An antibody Fv against a Clostridium phosphotransferase subunit

The starting design is an antibody Fv that rests its loops across helices of the lichenan-specific phosphotransferase enzyme IIA component from Clostridium. Every structure and every verdict on binding here comes from prediction, not measurement.

Target sequence: MEGMELIAFNIISNVGTAKSMGIQALIKGRGGNVEEAEKLLEDASVFMREGHKSHAQLIQEEAKGNKQELSLILMHAEDQLMASEIILSLAKEILYMQKEINDLKKK

Starting design: VH: QVQLVQSGAEVKKPGSSVKVSCKASGGNFDNVVVSWVRQAPGQGLEYLGWIYTDLGYTKYNEKFKGRVTITADKSTSTAYMELSSLRSEDTAVYYCARRNIGGPPPLVYGFYWGQGTMVTVSS VL: DVVMTQSPLSLPVTLGQPASISCRSSQSVPKNNPLTDLYWFQQRPGQSPRRLIYKISERASGVPDRFSGSGSGTDFTLKISRVEAEDVGVYYCMQLLLVRLTFGQGTKLEIK

Computed backbone of the complex, before any changes:
């Protein structure tokens, strides 16, 4: 189970970092710092990619017939991966809306 | 700024148990690992175990497995370490230490220590 | 199974002179991984440890620039360019392997 624990925590850490950066990007964009917000979202994708790489190890092991036992840490890792992917996708759309709102306030 | 505030010093008899608390001030225990480390007088730092707060998922140093229990209460932002069957060799300062599991750099590298709790085991 | 070995264990130094502390790990520390990292901590007499260096070479906030970390793989060094009286204490390297902590034995720095 130690190797699985490693994979689970790698997923949790990387996608959690991406999620936090996505939320911070929205805060900065709301404050008018759109360029900084866009940079944060770009940087967040690096951590999301690392999370997907770790997740792919689970897929590879199942494809080889090395099924993993369900555990709360694994389920948590899957939940965090999905949550982070959704938050980053929405953050891009929300940042675009924030840009439009900021432009309207200049009028 | 996160501060970790530990419970006060304790004097215990051999064979008894001690439970040390570690409360986050200025933050919470969401998505963090709290580790417990001790330091006997004049000695180095010795790892006891850790808890991942979001799940209550724990691991212990084999040396202490069976004697140490680590728990966390996210609603009070407090972690606990209980050491049973105390011996004189367990006399030490006990520290909690916290790290974030995720967050933007450099925050993800954050590592915070409690002030320490002296536990004295004597007859 | 990770073992961290510090050298020297006792380090008397004259004020204003440089100091160097070595740390060797039985397992390699990869670059740019927040779950697998190398830290240096300072413990002044009577105090809890405080973080000096993370990510092998990055100074923590509020740490003077006379402290520097270096190294790669299994070999790491903490340097103090000019030792001051306030630098007295014990210095620990620590390897973070995922969530597990492994400490070196400590190096006691004293003023001659």
């Amino acid at each position: 189970m130690e190797g699985m624990e490693l994979i689970a925590f790698n997923i949790i850490s990387n996608v959690g970092t991406a999620k936090s950066m996505g939320i911070q990007a929205l805060i900065k964009g709301r404050g008018g710092n759109v360029e900084e917000a866009e940079k944060l979202l770009e940087d967040a994708s690096v951590f999301m990619r690392e999370g997907h790489k770790s997740h792919a190890q689970l897929i590879q092991e199942e494809a080889k017939g090395n099924k993993q036992e369900l555990s709360l840490i694994l389920m948590h890792a899957e939940d965090q991966l999905m949550a982070s992917e959704i938050i980053l996708s929405l953050a891009k759309e929300i940042l675009y809306m924030q840009k439009e709102i900021n432009d309207l306030k200049k009028k | 700024q996160v501060q970790l505030v530990q419970s006060g010093a304790e004097v215990k008899k051999p064979g008894s148990s001690v439970k040390v608390s570690c409360k986050a001030s200025g933050g919470n225990f969401d998505n963090v690992v709290v580790s417990w480390v001790r330091q006997a007088p004049g000695q180095g730092l010795e790892y006891l175990g850790w808890i991942y707060t979001d799940l209550g998922y724990t691991k212990y140093n084999e040396k202490f497995k069976g004697r140490v229990t680590i728990t966390a209460d996210k609603s009070t932002s407090t972690a606990y370490m209980e050491l049973s069957s105390l011996r004189s060799e367990d006399t030490a300062v006990y520290y909690c230490a916290r790290r974030n599991i995720g967050g933007p750099p450099p925050l993800v590298y954050g590592f915070y220590w409690g002030q320490g709790t002296m536990v004295t085991v004597s007859s | 199974d990770v073992v961290m070995t510090q050298s020297p264990l006792s380090l008397p130094v004259t004020l204003g002179q440089p100091a160097s502390i070595s740390c060797r790990s039985s397992q390699s520390v990869p670059k740019n991984n927040p779950l697998t990292d190398l830290y240096w901590f300072q413990q002044r007499p009577g105090q809890s440890p405080r973080r000096l260096i993370y990510k092998i070479s990055e100074r923590a906030s509020g740490v003077p620039d006379r402290f520097s970390g270096s190294g790669s793989g299994t070999d790491f060094t903490l340097k103090i360019s000019r030792v001051e009286a306030e630098d007295v204490g014990v210095y620990y390297c620590m390897q973070l392997l995922l969530v597990r902590l492994t400490f070196g034995q400590g190096t006691k720095l004293e003023i001659k």

The prefixes H: and L: mark the binder's heavy and light chains, target residues have no prefix, and each chain is numbered sequentially. H:Trp50, H:Tyr52, H:Tyr57, L:Leu35 and L:Val99 surround the target's Phe9. CDR-H2 also covers Leu72, Ile73 and His76 and pairs H:Lys59 with Glu5, while CDR-H3 runs past Ser13 and Thr17 to Phe47. Each round makes swaps in the baseline, the best design so far.

Round 1 pairs H:N28S, at a CDR-H1 site with no lasting contact, with H:I101V in CDR-H3, where isoleucine meets Ser13 through packing and a backbone hydrogen bond. The pair is predicted to be neutral, and the baseline stays. Valine keeps both interactions, so the extra carbon seems dispensable. Elsewhere, L:Arg100 loses its salt bridge to Glu2.

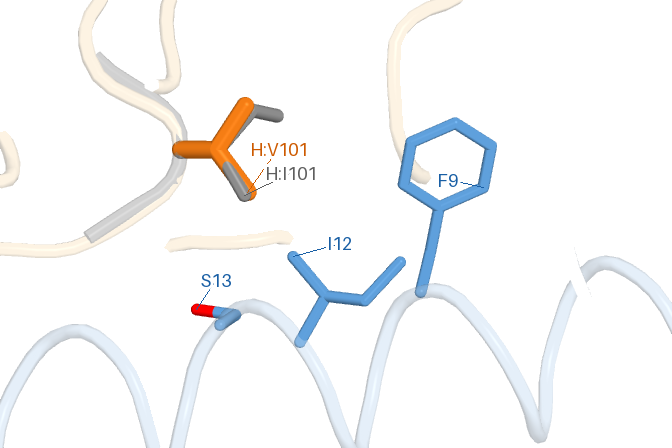
H:I101V beside Phe9, Ile12 and Ser13, with the old side chain gray, the new one orange and target residues blue. Here and below, any dashes link polar atoms that lie close in one sampled model; the text follows the consensus of the predictions, so the two can differ.

Round 2 makes L:L98Y and L:R100K in CDR-L3, where leucine lies against Leu6 and arginine pairs with Glu2. The variant ranks level with the baseline and is set aside. Tyrosine still covers Leu6, while lysine only grazes Met1, suggesting that the salt bridge contributes little.

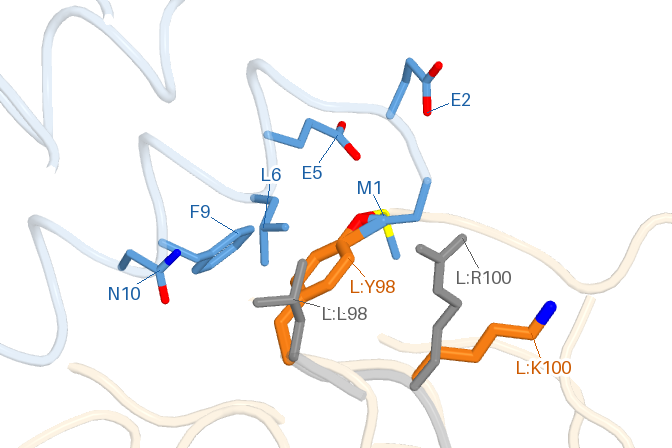
L:L98Y and L:R100K with target residues including Met1, Glu2 and Leu6.

Round 3 brings H:Y52W and H:Y57D to CDR-H2. Both tyrosines press on Phe9 and Ile73, with H:Tyr52 hydrogen-bonding to His76 and H:Tyr57 to Glu5. The result ranks far lower and is dropped. It cannot be placed reliably on the target. Tryptophan may crowd the site and aspartate may repel Glu5, but their effects cannot be separated.

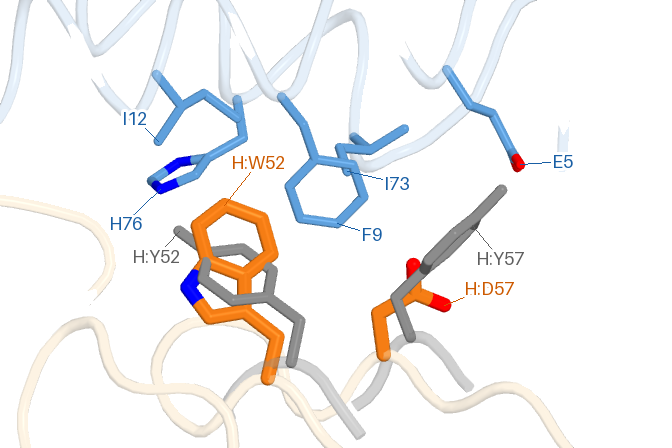
H:Y52W and H:Y57D with the target's Glu5, Phe9, Ile73 and His76.

In round 4, H:P104H replaces a CDR-H3 proline that skims Thr17, Ser20, Met21 and Gln24, and L:R100L replaces the partner of Glu2. The predicted effect is neutral, so neither is kept. Histidine contacts Met21, Gln24 and Leu40, and its backbone bonds to Ser20, while leucine just brushes Met1. The added contacts bring no net advantage.

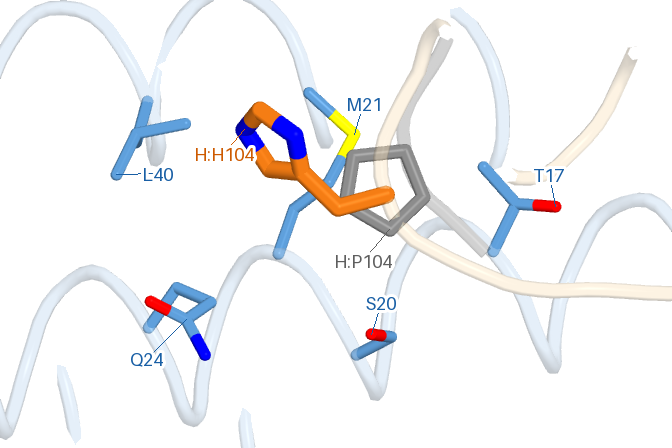
H:P104H near the target's Ser20, Met21, Gln24 and Leu40.

Round 5 combines H:Y52H with H:L55M. The tyrosine contacts Phe9, Ile73 and His76, and the leucine covers Leu72, Ile73 and His76. This variant is expected to be a much weaker binder and is discarded. No dependable pose emerges, perhaps because a smaller, more polar ring and a more flexible chain fit this largely hydrophobic patch poorly.

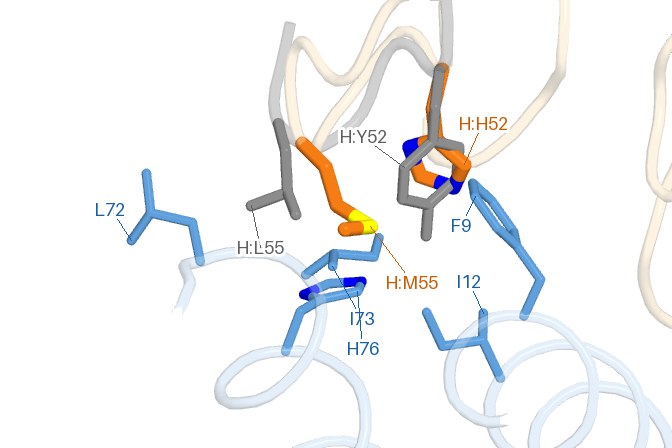
H:Y52H and H:L55M, laid onto the earlier design's pose, beside the target's Phe9, Leu72, Ile73 and His76.

Round 6 repeats H:P104H, at the proline lying loosely over Thr17 and its neighbors, with L:R100F at the arginine that meets Glu2. The design ranks about the same, leaving the baseline in place. Histidine now rests only on Gln24, and phenylalanine finds no stable partner. Again the salt bridge looks optional.

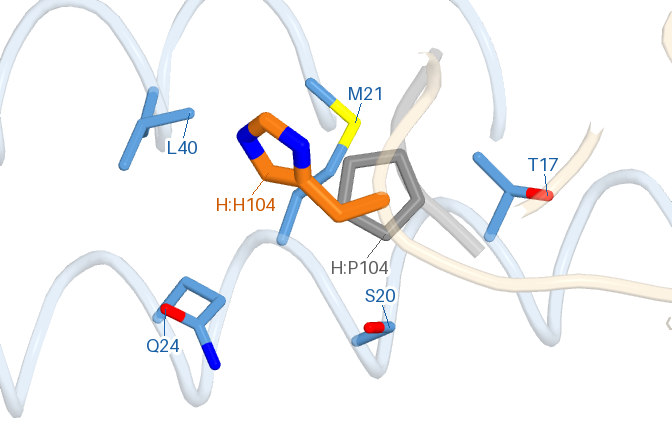
H:P104H with the target's Thr17, Ser20, Met21, Gln24 and Leu40.

Round 7 introduces H:Y52R, at the tyrosine spanning Phe9, Ile73 and His76, and L:L35G, at a CDR-L1 leucine touching Phe9, Asn10 and Ser13. The pair is predicted to be strongly deleterious and is dropped. The pose is uncertain, but introducing a charge and removing a side chain plausibly breaks the nonpolar enclosure of Phe9.

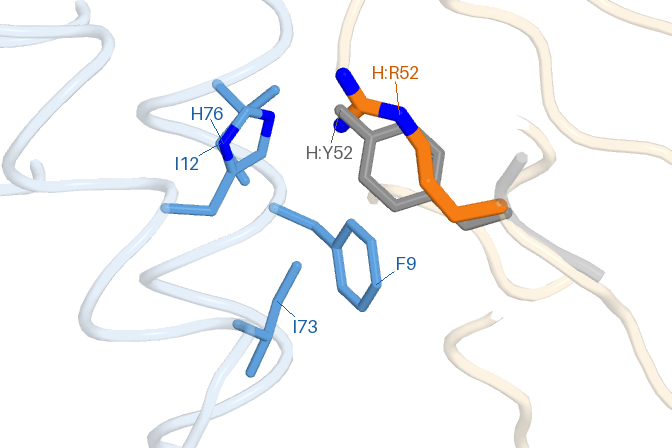
H:Y52R with the target's Phe9, Ile12, Ile73 and His76.

Round 8 makes H:G102A and H:P105L in CDR-H3, where glycine grazes Ser13 and Thr17 and proline leans on Phe47. The variant ranks higher and becomes the baseline. Alanine settles against Ser13 and Gly16, and leucine keeps the Phe47 contact. The new methyl may fill space left by the target's glycine, though neither swap is tested alone.

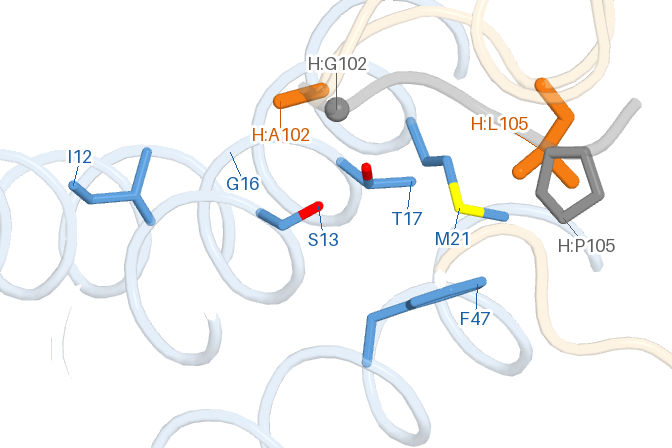
H:G102A and H:P105L among target residues including Ser13, Gly16 and Phe47.

Round 9 applies H:G103N to a glycine now only brushing Gly16, Thr17 and Ser20, while H:L105P restores proline opposite Phe47. Together they are predicted to be beneficial, and both enter the baseline. The asparagine backbone bonds to Thr17, proline holds Phe47, and H:Pro104 closes onto Thr17, although H:Ala102 leaves Ser13. Trading glycine away and regaining proline may stiffen the loop in a suitable shape.

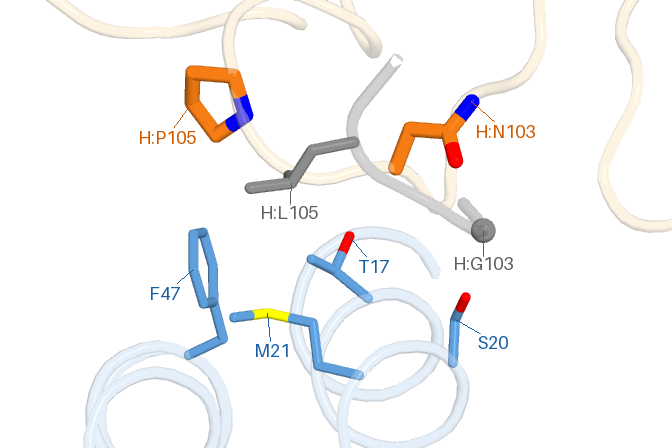
H:G103N and H:L105P with the target's Thr17, Ser20, Met21 and Phe47.

Round 10 tries H:T53P in CDR-H2 and H:P106E in CDR-H3, where neither old residue has a lasting target contact. The design ranks lower and is set aside. The new residues also stay clear, while H:Pro104 loses Thr17 and H:Pro105 gains Met21. Direct contacts do not explain the drop, which may reflect altered loop shapes.

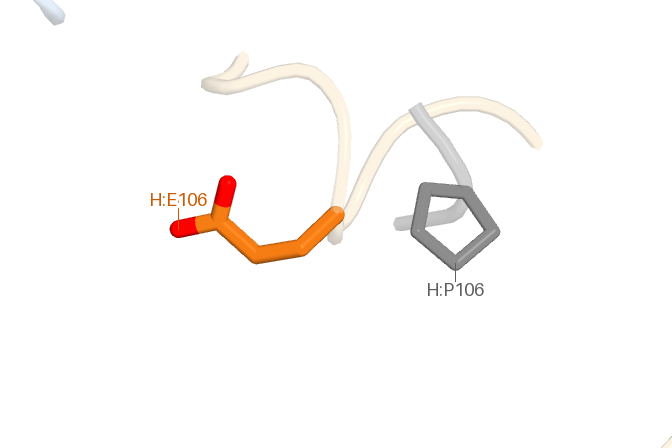
H:P106E, with the old binder laid onto the new pose and no target residue near enough to draw.

Round 11 joins H:N31M, at a CDR-H1 asparagine just reaching Ile12, with H:N103L, where the backbone bonds to Thr17. The prediction is neutral, and the baseline holds. Methionine meets Ile12 and Gln80, and the H:Ala102 backbone bonds to Ser20, but H:Tyr52 loses a contact it had acquired with Ile12, possibly offsetting these gains. Leucine preserves the Thr17 bond, which needs no polar side chain.

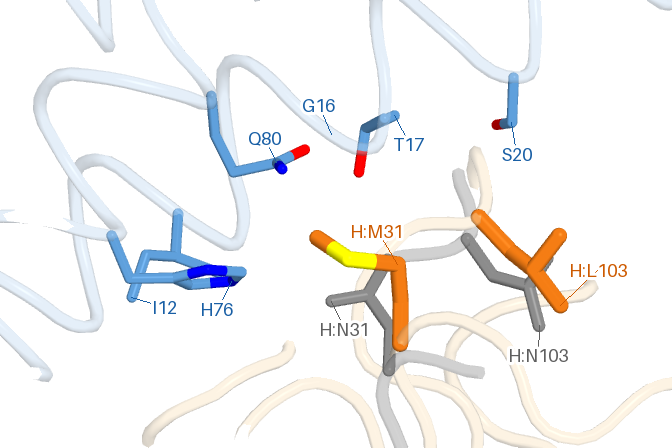
H:N31M and H:N103L with target residues including Ile12, Thr17 and Gln80.

Round 12 makes H:Y52L and H:D54H. The tyrosine touches Phe9, Ile12, Ile73 and His76 and hydrogen-bonds to that histidine, which the aspartate only skims. A weaker binder is expected, so both swaps are dropped. H:His54 rests on His76, but leucine retains only Phe9, and H:Tyr57 loses its packing against Glu5. Leucine lacks a hydroxyl and is probably too short to bridge the patch.

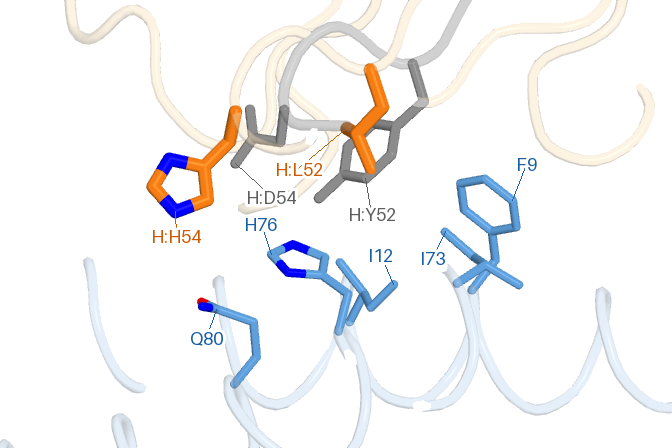
H:Y52L and H:D54H with the target's Phe9, Ile12, Ile73 and His76.

Round 13 pairs H:N103Q, at the backbone link to Thr17, with L:V99F in CDR-L3, where valine no longer holds a steady contact. The variant ranks higher and takes over as baseline. Glutamine keeps the link and phenylalanine reaches Phe9. H:Ile101 also packs against Ser13 and L:Thr36 against Leu6, while H:Tyr52 releases Ile12. Aromatic packing is a plausible cause, though the two swaps are not separated.

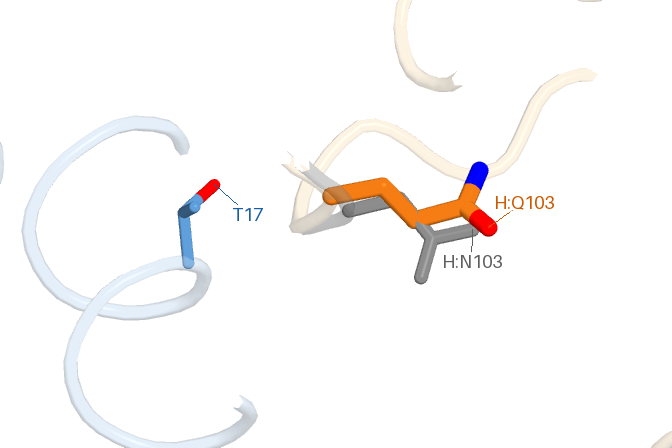
H:N103Q beside the target's Thr17.

Round 14 introduces H:K59Y at the salt bridge to Glu5 and H:A102D at the alanine against Gly16. The design ranks far lower and is discarded. The pose shifts, with tyrosine on Leu6 and aspartate still on Gly16, its backbone bonded to Ser20. Despite other new contacts, H:Tyr57 leaves Phe9, H:Ile101 loses its Ser13 packing and H:Gln103 its Thr17 bond. The lost charge pair, a carboxylate pressed against the helix, or both could be responsible.

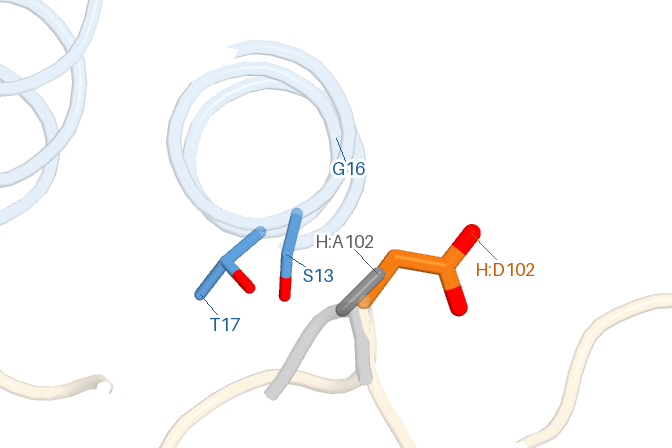
H:A102D with the target's Ser13, Gly16 and Thr17.

The best design overall comes from round 13 and carries H:G102A, H:G103Q and L:V99F relative to the start. It ranks far higher than the starting design, and its interface is predicted with confidence.

Final design: VH: QVQLVQSGAEVKKPGSSVKVSCKASGGNFDNVVVSWVRQAPGQGLEYLGWIYTDLGYTKYNEKFKGRVTITADKSTSTAYMELSSLRSEDTAVYYCARRNIAQPPPLVYGFYWGQGTMVTVSS VL: DVVMTQSPLSLPVTLGQPASISCRSSQSVPKNNPLTDLYWFQQRPGQSPRRLIYKISERASGVPDRFSGSGSGTDFTLKISRVEAEDVGVYYCMQLLLFRLTFGQGTKLEIK

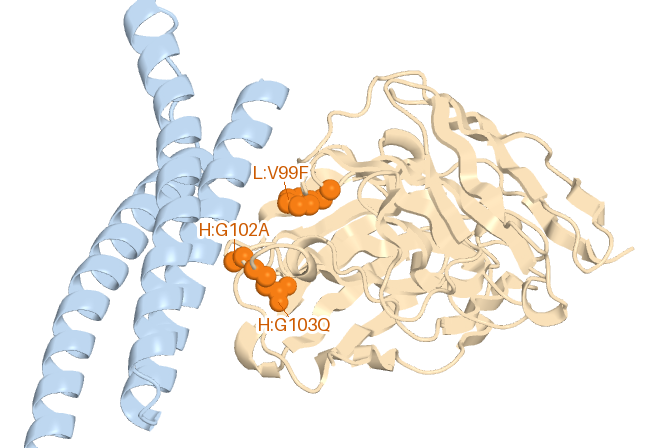
The whole final complex, with the target pale blue, the binder pale orange and side chains that differ from the start as orange spheres.

The predictions favor an aromatic and aliphatic enclosure for the target's Phe9, built from H:Trp50, H:Tyr52, H:Tyr57, L:Leu35, L:Leu98 and L:Phe99. They favor keeping H:Leu55 over Leu72 and Ile73, the H:Tyr52 hydrogen bond to His76, and H:Tyr57 and H:Lys59 at Glu5. In CDR-H3, the preferred combination has a small nonpolar H:Ala102 against Gly16, backbone bonds from H:Ile101 and H:Gln103 to Ser13 and Thr17, and H:Pro104 and H:Pro105 toward Phe47.

The Glu2 salt bridge appears dispensable, and extra contacts at the rim bring no evident gain. Every variant replacing H:Tyr52 ranks lower, although each carries a second swap. The predictions also discourage removing H:Lys59 while placing an acid opposite Gly16, and adding a proline at H:Thr53 while removing H:Pro106.